# Mutating a nanobody against a Nocardia DUF4326 protein

The starting design is a 120-residue nanobody that meets its target, a DUF4326 domain-containing protein from Nocardia, with its three CDR loops and some framework residues.

Target sequence: MPKRVQLTHDQSWNADDRTVIVAEPSRWANPFRAGAHPGATRAAVTDQFRDWLIYSDDAKAAATRAALPELRGMDLACWCAPGSPCHGDVLLALANDENEDRAAG

Starting nanobody: EVQLAESGGGLVEPGGSLRLSCAASGRTSSIKIMGWGRQAPGKQRELVATIDMFGGTYYVDSVKGRFTISRDNAKNTVYLQMNSLKPEDTAVYYCNALYMDYGGRARSSWGQGTQVTVSS

The two are predicted to dock like this:
Amino acid sequence: MPKRVQLTHDQSWNADDRTVIVAEPSRWANPFRAGAHPGATRAAVTDQFRDWLIYSDDAKAAATRAALPELRGMDLACWCAPGSPCHGDVLLALANDENEDRAAG
Amino acid sequence: EVQLAESGGGLVEPGGSLRLSCAASGRTSSIKIMGWGRQAPGKQRELVATIDMFGGTYYVDSVKGRFTISRDNAKNTVYLQMNSLKPEDTAVYYCNALYMDYGGRARSSWGQGTQVTVSS
């Protein structure tokens, strides 16, 4: 089962080729930064990421959306603590909840 | 690719000190965590100490209070200051880095190792 993993000191020595880093400067990084202004909570920027990735006309959003199949089955690594809101959870869900054979073909 | 080069190993008496250096080259901006592992003859490699890109550190319990890891960002170099050395610290010490490859995948790189021998 693919999962979101935290980049931790004790996991770094056993890097698995099934793990994609989604933290900066990765192409998968969240362009909405927590703490950039009042109200930019981790939950808020995660929600912004979800909406941007799904609905935005932005060229980067469209390219990221089109590349989501590359993440299917991969563990996604970021600095966020387990259980904290994270854009990695959005990527994990969108890459793995596609039930359409067309998207895989 | 990230290449790692260790130095600073040697022979030291119990209670002595050594400072290991590890210089990183290549795609150094992609490194997330650097540190040190060690392998004694006939044993598995074990993690010793690490430092992340934010300055956070980790130490295995057996070296806590005796070893200090630090980083010189300008030189892409990490250091391991080893004080109060014991015969049990005798091992080949390997520098290690976790980095992101061009495809976004997590990768580990290990250096060639430097011998540390603690003996009377």

Numbering is sequential along each chain, not by an antibody scheme. The nanobody's CDR3 forms backbone hydrogen bonds with target Thr19 and Ile21. CDR1 and CDR2 gather around target Trp79, CDR2 also meets target His9, and the framework covers target Trp13. All structures here are predicted, and every change in binding is calculated from them, not measured.

Each variant mutates the working design, initially this starting nanobody, and is compared with it.

## 1. What does p.Arg105Asn do in CDR3?

The variant ranks far lower, with no reliable placement on the target. Arg105 hydrogen-bonds to the backbone of target Asp17 and lies against target Met74. Asparagine can also donate hydrogen bonds, but probably lacks the reach to do both jobs.

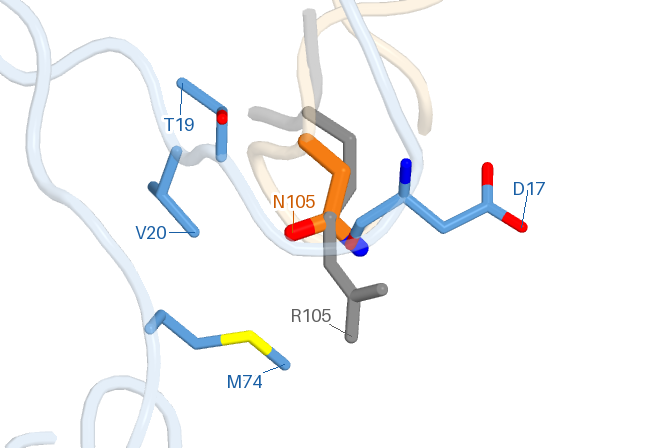
Position 105 in p.Arg105Asn, with the old side chain gray, the new one orange, and target Asp17, Thr19, Val20 and Met74 blue. Here and below, any dashes link polar atoms that lie close in one sampled model; the description keeps to bonds found in a majority of the models.

## 2. How do p.Thr50Ser, p.Ile51Gly and p.Leu98Asp fare together?

The calculation strongly disfavors them, and the complex becomes uncertain. In CDR2, Thr50 hydrogen-bonds to target His9, which Ile51 only grazes, while CDR3's Leu98 rests against target Ser12. Trimming CDR2 may loosen it, and aspartate may put a charge where a nonpolar group fits, but these effects cannot be separated.

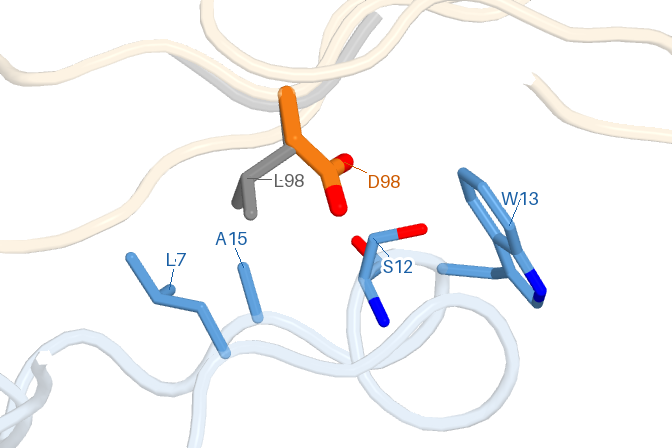
The p.Leu98Asp mutation overlaid on the earlier pose, near target Leu7, Ser12, Trp13 and Ala15.

## 3. What is the effect of p.Arg105Ser?

The predicted effect is strongly negative, again without a trustworthy pose. Serine is even shorter than asparagine. Both results suggest that reaching target Asp17 and Met74 takes arginine's length, its charged tip, or both.

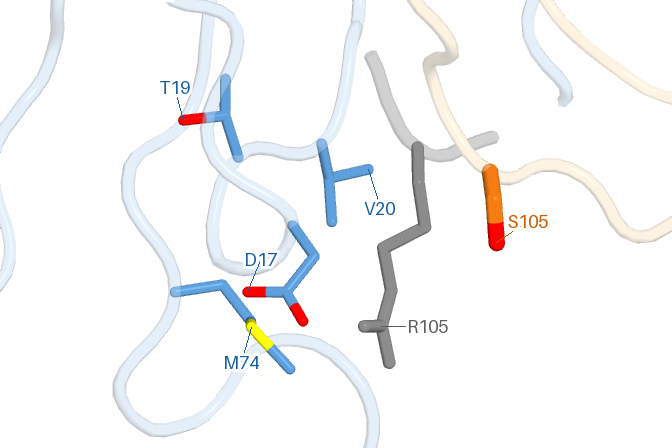
The p.Arg105Ser mutation overlaid on the earlier pose, near target Asp17, Thr19, Val20 and Met74.

## 4. Where does p.Ser108Ile rank?

It ranks far lower, and its docking is unresolved. Ser108, late in CDR3, hydrogen-bonds to the backbone of target Ser12. Isoleucine removes the hydroxyl and adds nonpolar bulk, either of which could be unwelcome beside polar backbone.

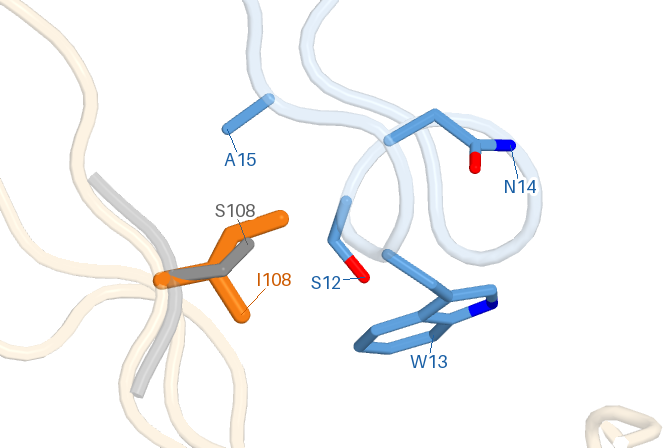
The p.Ser108Ile mutation overlaid on the earlier pose, beside target Ser12, Trp13, Asn14 and Ala15.

## 5. What happens with p.Ile33Trp in CDR1?

This variant is heavily disfavored by the calculation, which finds no dependable arrangement of the pair. Ile33 sits between target Ser12 and Trp79, a space that may be too tight for tryptophan's double ring.

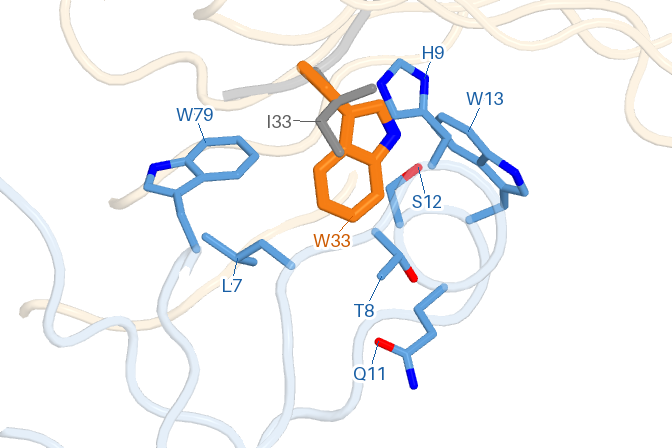
The p.Ile33Trp mutation overlaid on the earlier pose, among target residues including His9, Ser12, Trp13 and Trp79.

## 6. What comes of combining p.Tyr99Phe, p.Arg105Gln and p.Ser108Ile?

The combination ranks far lower and has no convincing pose. The p.Ser108Ile mutation is already costly alone, and glutamine removes the arginine that reaches target Asp17 and Met74. Tyr99 only brushes target Ile21, and the effect of losing its hydroxyl cannot be read here.

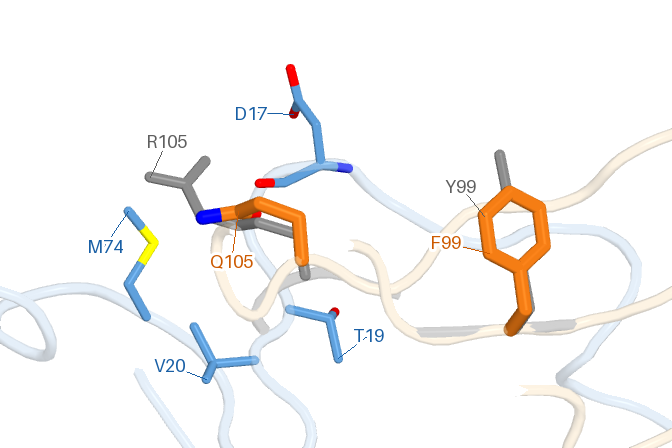
The p.Arg105Gln and p.Tyr99Phe mutations overlaid on the earlier pose, with target Asp17, Thr19, Val20 and Met74.

## 7. How does p.Ser108Thr compare?

It ranks higher and becomes the working design. Thr108 gives up serine's hydrogen bond to target Ser12 and lightly touches target Ala15. Elsewhere, the nanobody's Ile33 gains target His9 and its Leu47 moves from target Trp13 to Asp10, while its Asn96 and Leu98 lose target Trp13 and Ser12, respectively.

These exchanges do not clearly explain the gain. Threonine is branched like isoleucine, but smaller and with a hydroxyl, so the site seems to suit a compact polar residue.

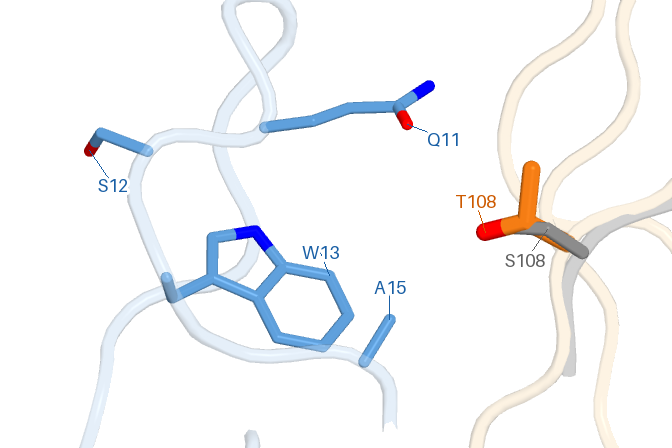
The p.Ser108Thr mutation beside target Gln11, Ser12, Trp13 and Ala15.

## 8. What do p.Lys32Tyr, p.Tyr58Lys and p.Met100His do together?

Their predicted effect is large and positive, and all three enter the working design. In CDR1, Lys32 touches target Ile21 and Trp79 and hydrogen-bonds to the target's Glu24 backbone. Tyr32 keeps the first two contacts, spreads across target Leu7, Ala23, Glu24 and Pro25, and bonds instead to the backbone of target Ala23 and Ser26. A ring with a hydroxyl suits this mix of nonpolar surface and exposed backbone.

In CDR2, Lys58 keeps tyrosine's contact with target His9 and adds a salt bridge to target Asp10. In CDR3, His100 retains methionine's contacts with target Ile21 and Ser26 but loses Pro25. The tyrosine and the salt bridge are plausible contributors, though neither is tested alone.

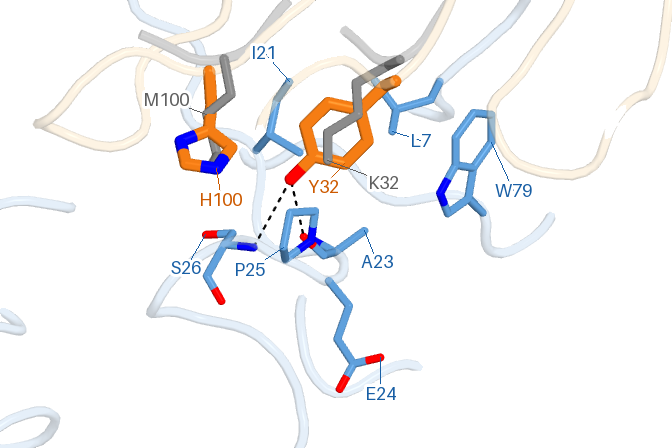
The p.Lys32Tyr and p.Met100His mutations with target Leu7, Ile21, Ala23 through Ser26, and Trp79.

## 9. What follows from p.Arg107Tyr?

The ranking is essentially unchanged, so Arg107 stays in CDR3. Tyrosine keeps arginine's contact with target Ala15 and adds Asn14, showing that an extra contact need not improve predicted binding.

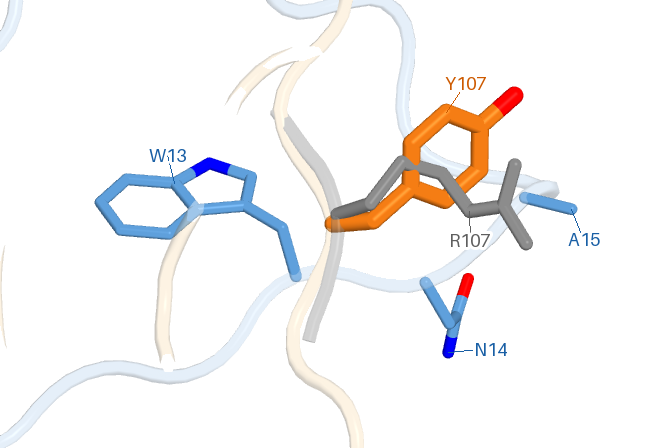
The p.Arg107Tyr mutation beside target Trp13, Asn14 and Ala15.

## 10. How does the calculation judge p.Ile33Thr, p.Leu98Thr and p.Tyr99Gly?

It strongly disfavors the set and cannot place the nanobody reliably. In the working design, Ile33 lies against target His9 and Trp79, and Leu98 against target Trp13. Threonines offer these rings less nonpolar surface, while glycine in place of Tyr99, which skims target Ile21, may slacken CDR3. Any of these could contribute.

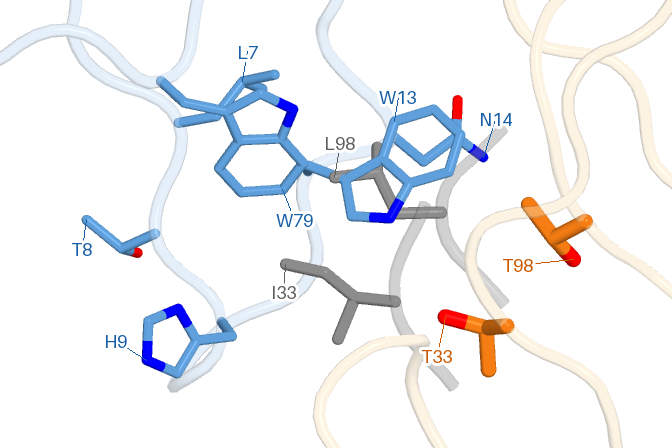
The p.Ile33Thr and p.Leu98Thr mutations among target residues including His9, Trp13 and Trp79.

## 11. What about p.Ser29Asp in CDR1?

The predicted effect is neutral, and the mutation is not kept. Both residues merely graze target Pro25, so the new charge probably stays in solvent at the rim of the interface.

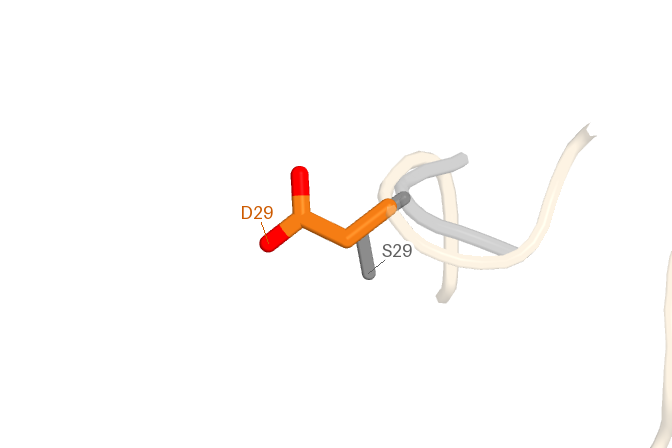
The p.Ser29Asp mutation, with no target residue near enough to draw.

## 12. Where does p.Met53Lys leave the design?

It ranks about level, and Met53 stays in CDR2. Lysine's long chain preserves the contact with target Trp79 and adds a hydrogen bond to the backbone of target Glu24, while the nanobody's Leu98 gains target Ile21. The cost of drawing a charged group out of water may offset these additions.

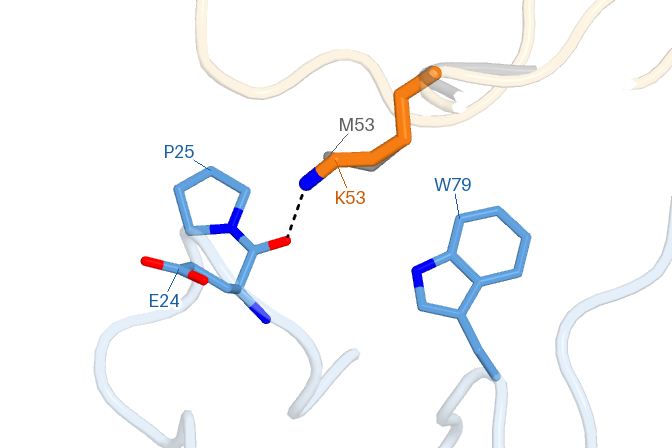
The p.Met53Lys mutation near target Glu24, Pro25 and Trp79.

## 13. What is the result of p.Ile51Phe, p.Gly103Asp and p.Gly104His?

The calculation shows no real preference, and none is retained. Phe51 loses isoleucine's faint contact with target His9. Asp103 still brushes target Val20, but no longer Trp28. His104 keeps glycine's backbone hydrogen bond with target Ile21, lies along target Ser26, Arg27 and Trp28, and bonds to that arginine's backbone. There appears to be room at position 104, though gains and losses may cancel.

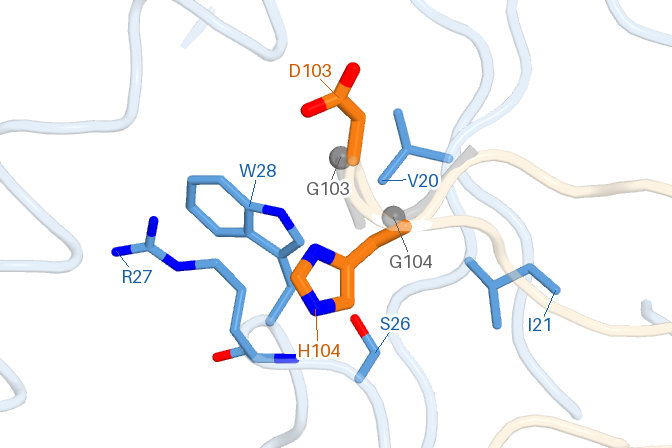
The p.Gly104His and p.Gly103Asp mutations with target Val20, Ile21, Ser26, Arg27 and Trp28.

## 14. How does p.Gly103Leu fare alone?

Its rank hardly moves, so Gly103 remains. Glycine skims target Val20 and Trp28, whereas leucine makes no lasting contact and probably points outward. The nanobody's His100 picks up target Pro25 without apparent benefit.

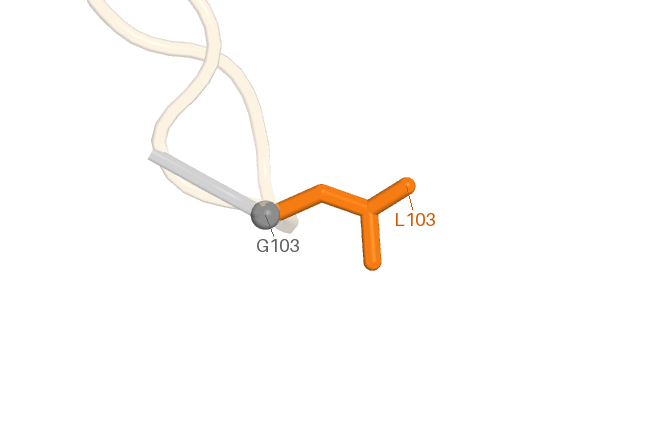
The p.Gly103Leu mutation, with no target residue within drawing range.

## 15. What happens with p.Thr50Val, p.Asp52Lys and p.Arg105Ile?

The predicted effect is sharply negative. In the working design, Thr50 and Asp52 both hydrogen-bond to target His9. Val50 and Lys52 still touch it but lose those bonds, with the lysine also reaching target Trp79. Arg105, now bonded to the backbone of target Ala15 and resting on Met74, gives way to an isoleucine that touches only target Asp17.

The nanobody's Arg107 gains a salt bridge to target Asp17, but its Met53 leaves target Trp79, and its Thr108 loses a contact with target Ser12 and a backbone bond with Trp13. Lost hydrogen bonds probably matter, though no single mutation can be blamed.

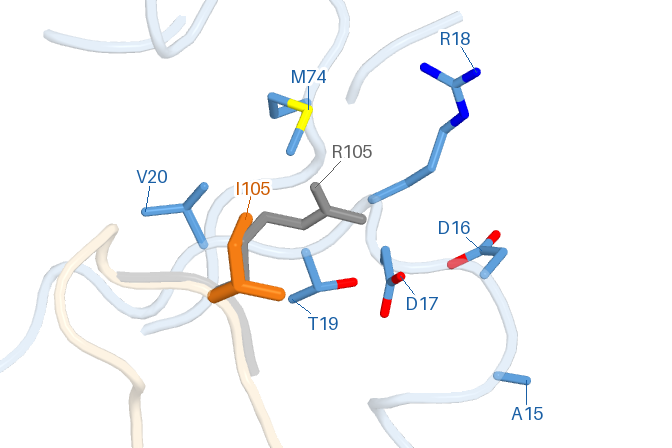
The p.Arg105Ile mutation near target Ala15 through Val20 and Met74.

## 16. What does p.Met53Tyr change?

The variant ranks lower. Tyr53 abandons target Trp79 for Pro25, which the nanobody's His100 also gains. Since lysine holds both the tryptophan contact and the rank, a flexible chain seems to fit here better than a rigid ring.

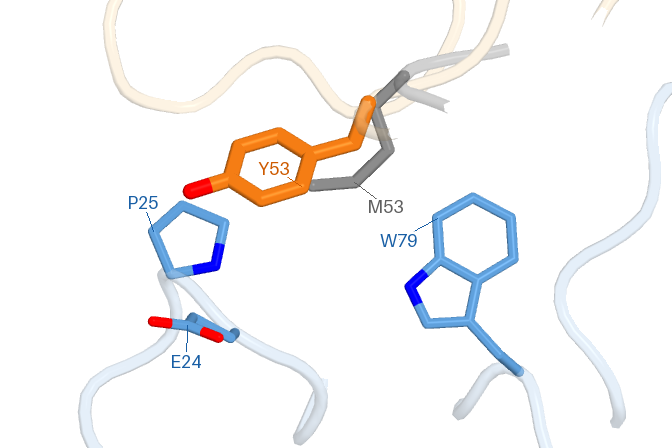
The p.Met53Tyr mutation near target Glu24, Pro25 and Trp79.

## 17. How do p.Tyr32His, p.His100Met and p.Ala106Asp rank?

They rank far lower, leaving the complex poorly defined. Histidine may not span Tyr32's patch between target Leu7, Pro25 and Trp79. Ala106 nestles against target Trp13, Thr19 and Ile21 and shares a backbone bond with that threonine, so aspartate could bury a charge there. Met100 restores the starting residue beside target Ile21 and Ser26. The individual effects are unknown.

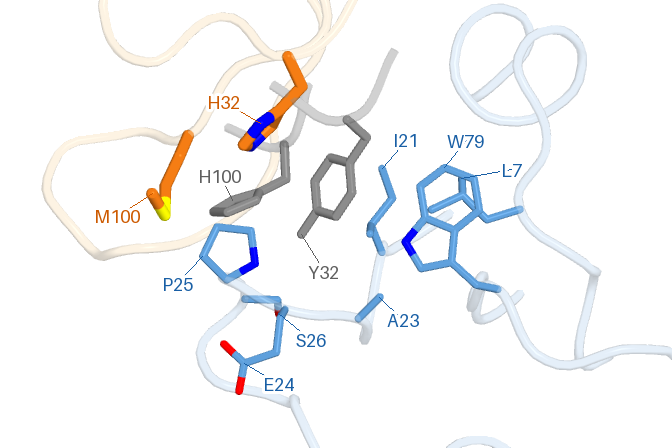
The p.Tyr32His and p.His100Met mutations with target Leu7, Ile21, Ala23 through Ser26, and Trp79.

## 18. What is the effect of p.Phe54Val in CDR2?

The calculation disfavors it. Phe54 leans on target Trp79, whereas valine makes no persistent contact, and the neighboring Met53 loses the tryptophan too. The phenyl ring probably helps hold this part of CDR2 against the target.

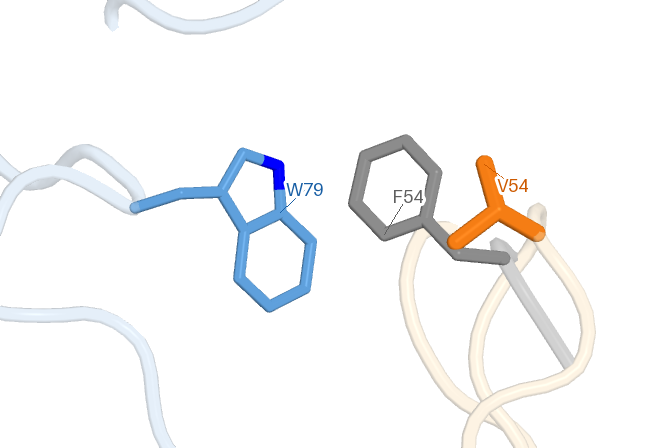
The p.Phe54Val mutation with target Trp79.

## What does this target want from a binder?

The best design is variant 8, carrying p.Lys32Tyr, p.Tyr58Lys, p.Met100His and p.Ser108Thr. It ranks far higher than the start, and its interface is predicted with confidence.

Final nanobody: EVQLAESGGGLVEPGGSLRLSCAASGRTSSIYIMGWGRQAPGKQRELVATIDMFGGTKYVDSVKGRFTISRDNAKNTVYLQMNSLKPEDTAVYYCNALYHDYGGRARTSWGQGTQVTVSS

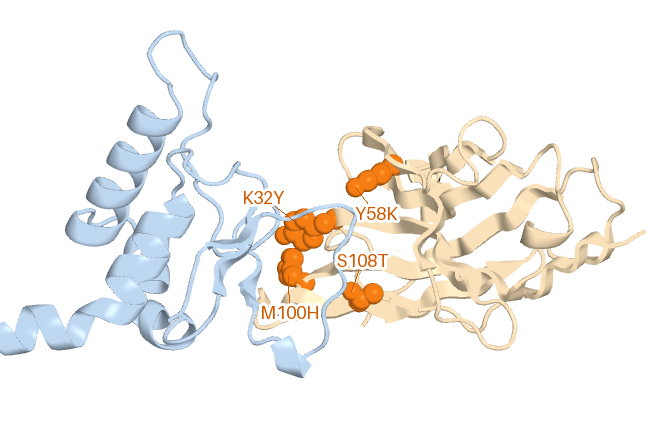
The final complex, with the target pale blue, the nanobody pale orange, and side chains that differ from the start as orange spheres.

Around target Trp79, the predictions favor a medium-sized nonpolar residue at nanobody position 33, a flexible chain at 53 and an aromatic ring at 54. They favor Tyr32 across the adjoining patch and Lys58 opposite target Asp10, though only as a set with His100. Keeping the nanobody's Thr50 and Asp52 as hydrogen-bond partners for target His9 is also supported, again from combined mutations.

In CDR3, the predictions favor arginine at 105 and threonine at 108, with the backbone at 104 and 106 paired to target Ile21 and Thr19. Nonpolar Leu98 and small Ala106 appear to suit target Trp13.

The calculation argues against short replacements for Arg105, tryptophan at 33, isoleucine at 108, tyrosine at 53 and valine at 54. The changes tried at nanobody positions 29, 103 and 107 make little predicted difference.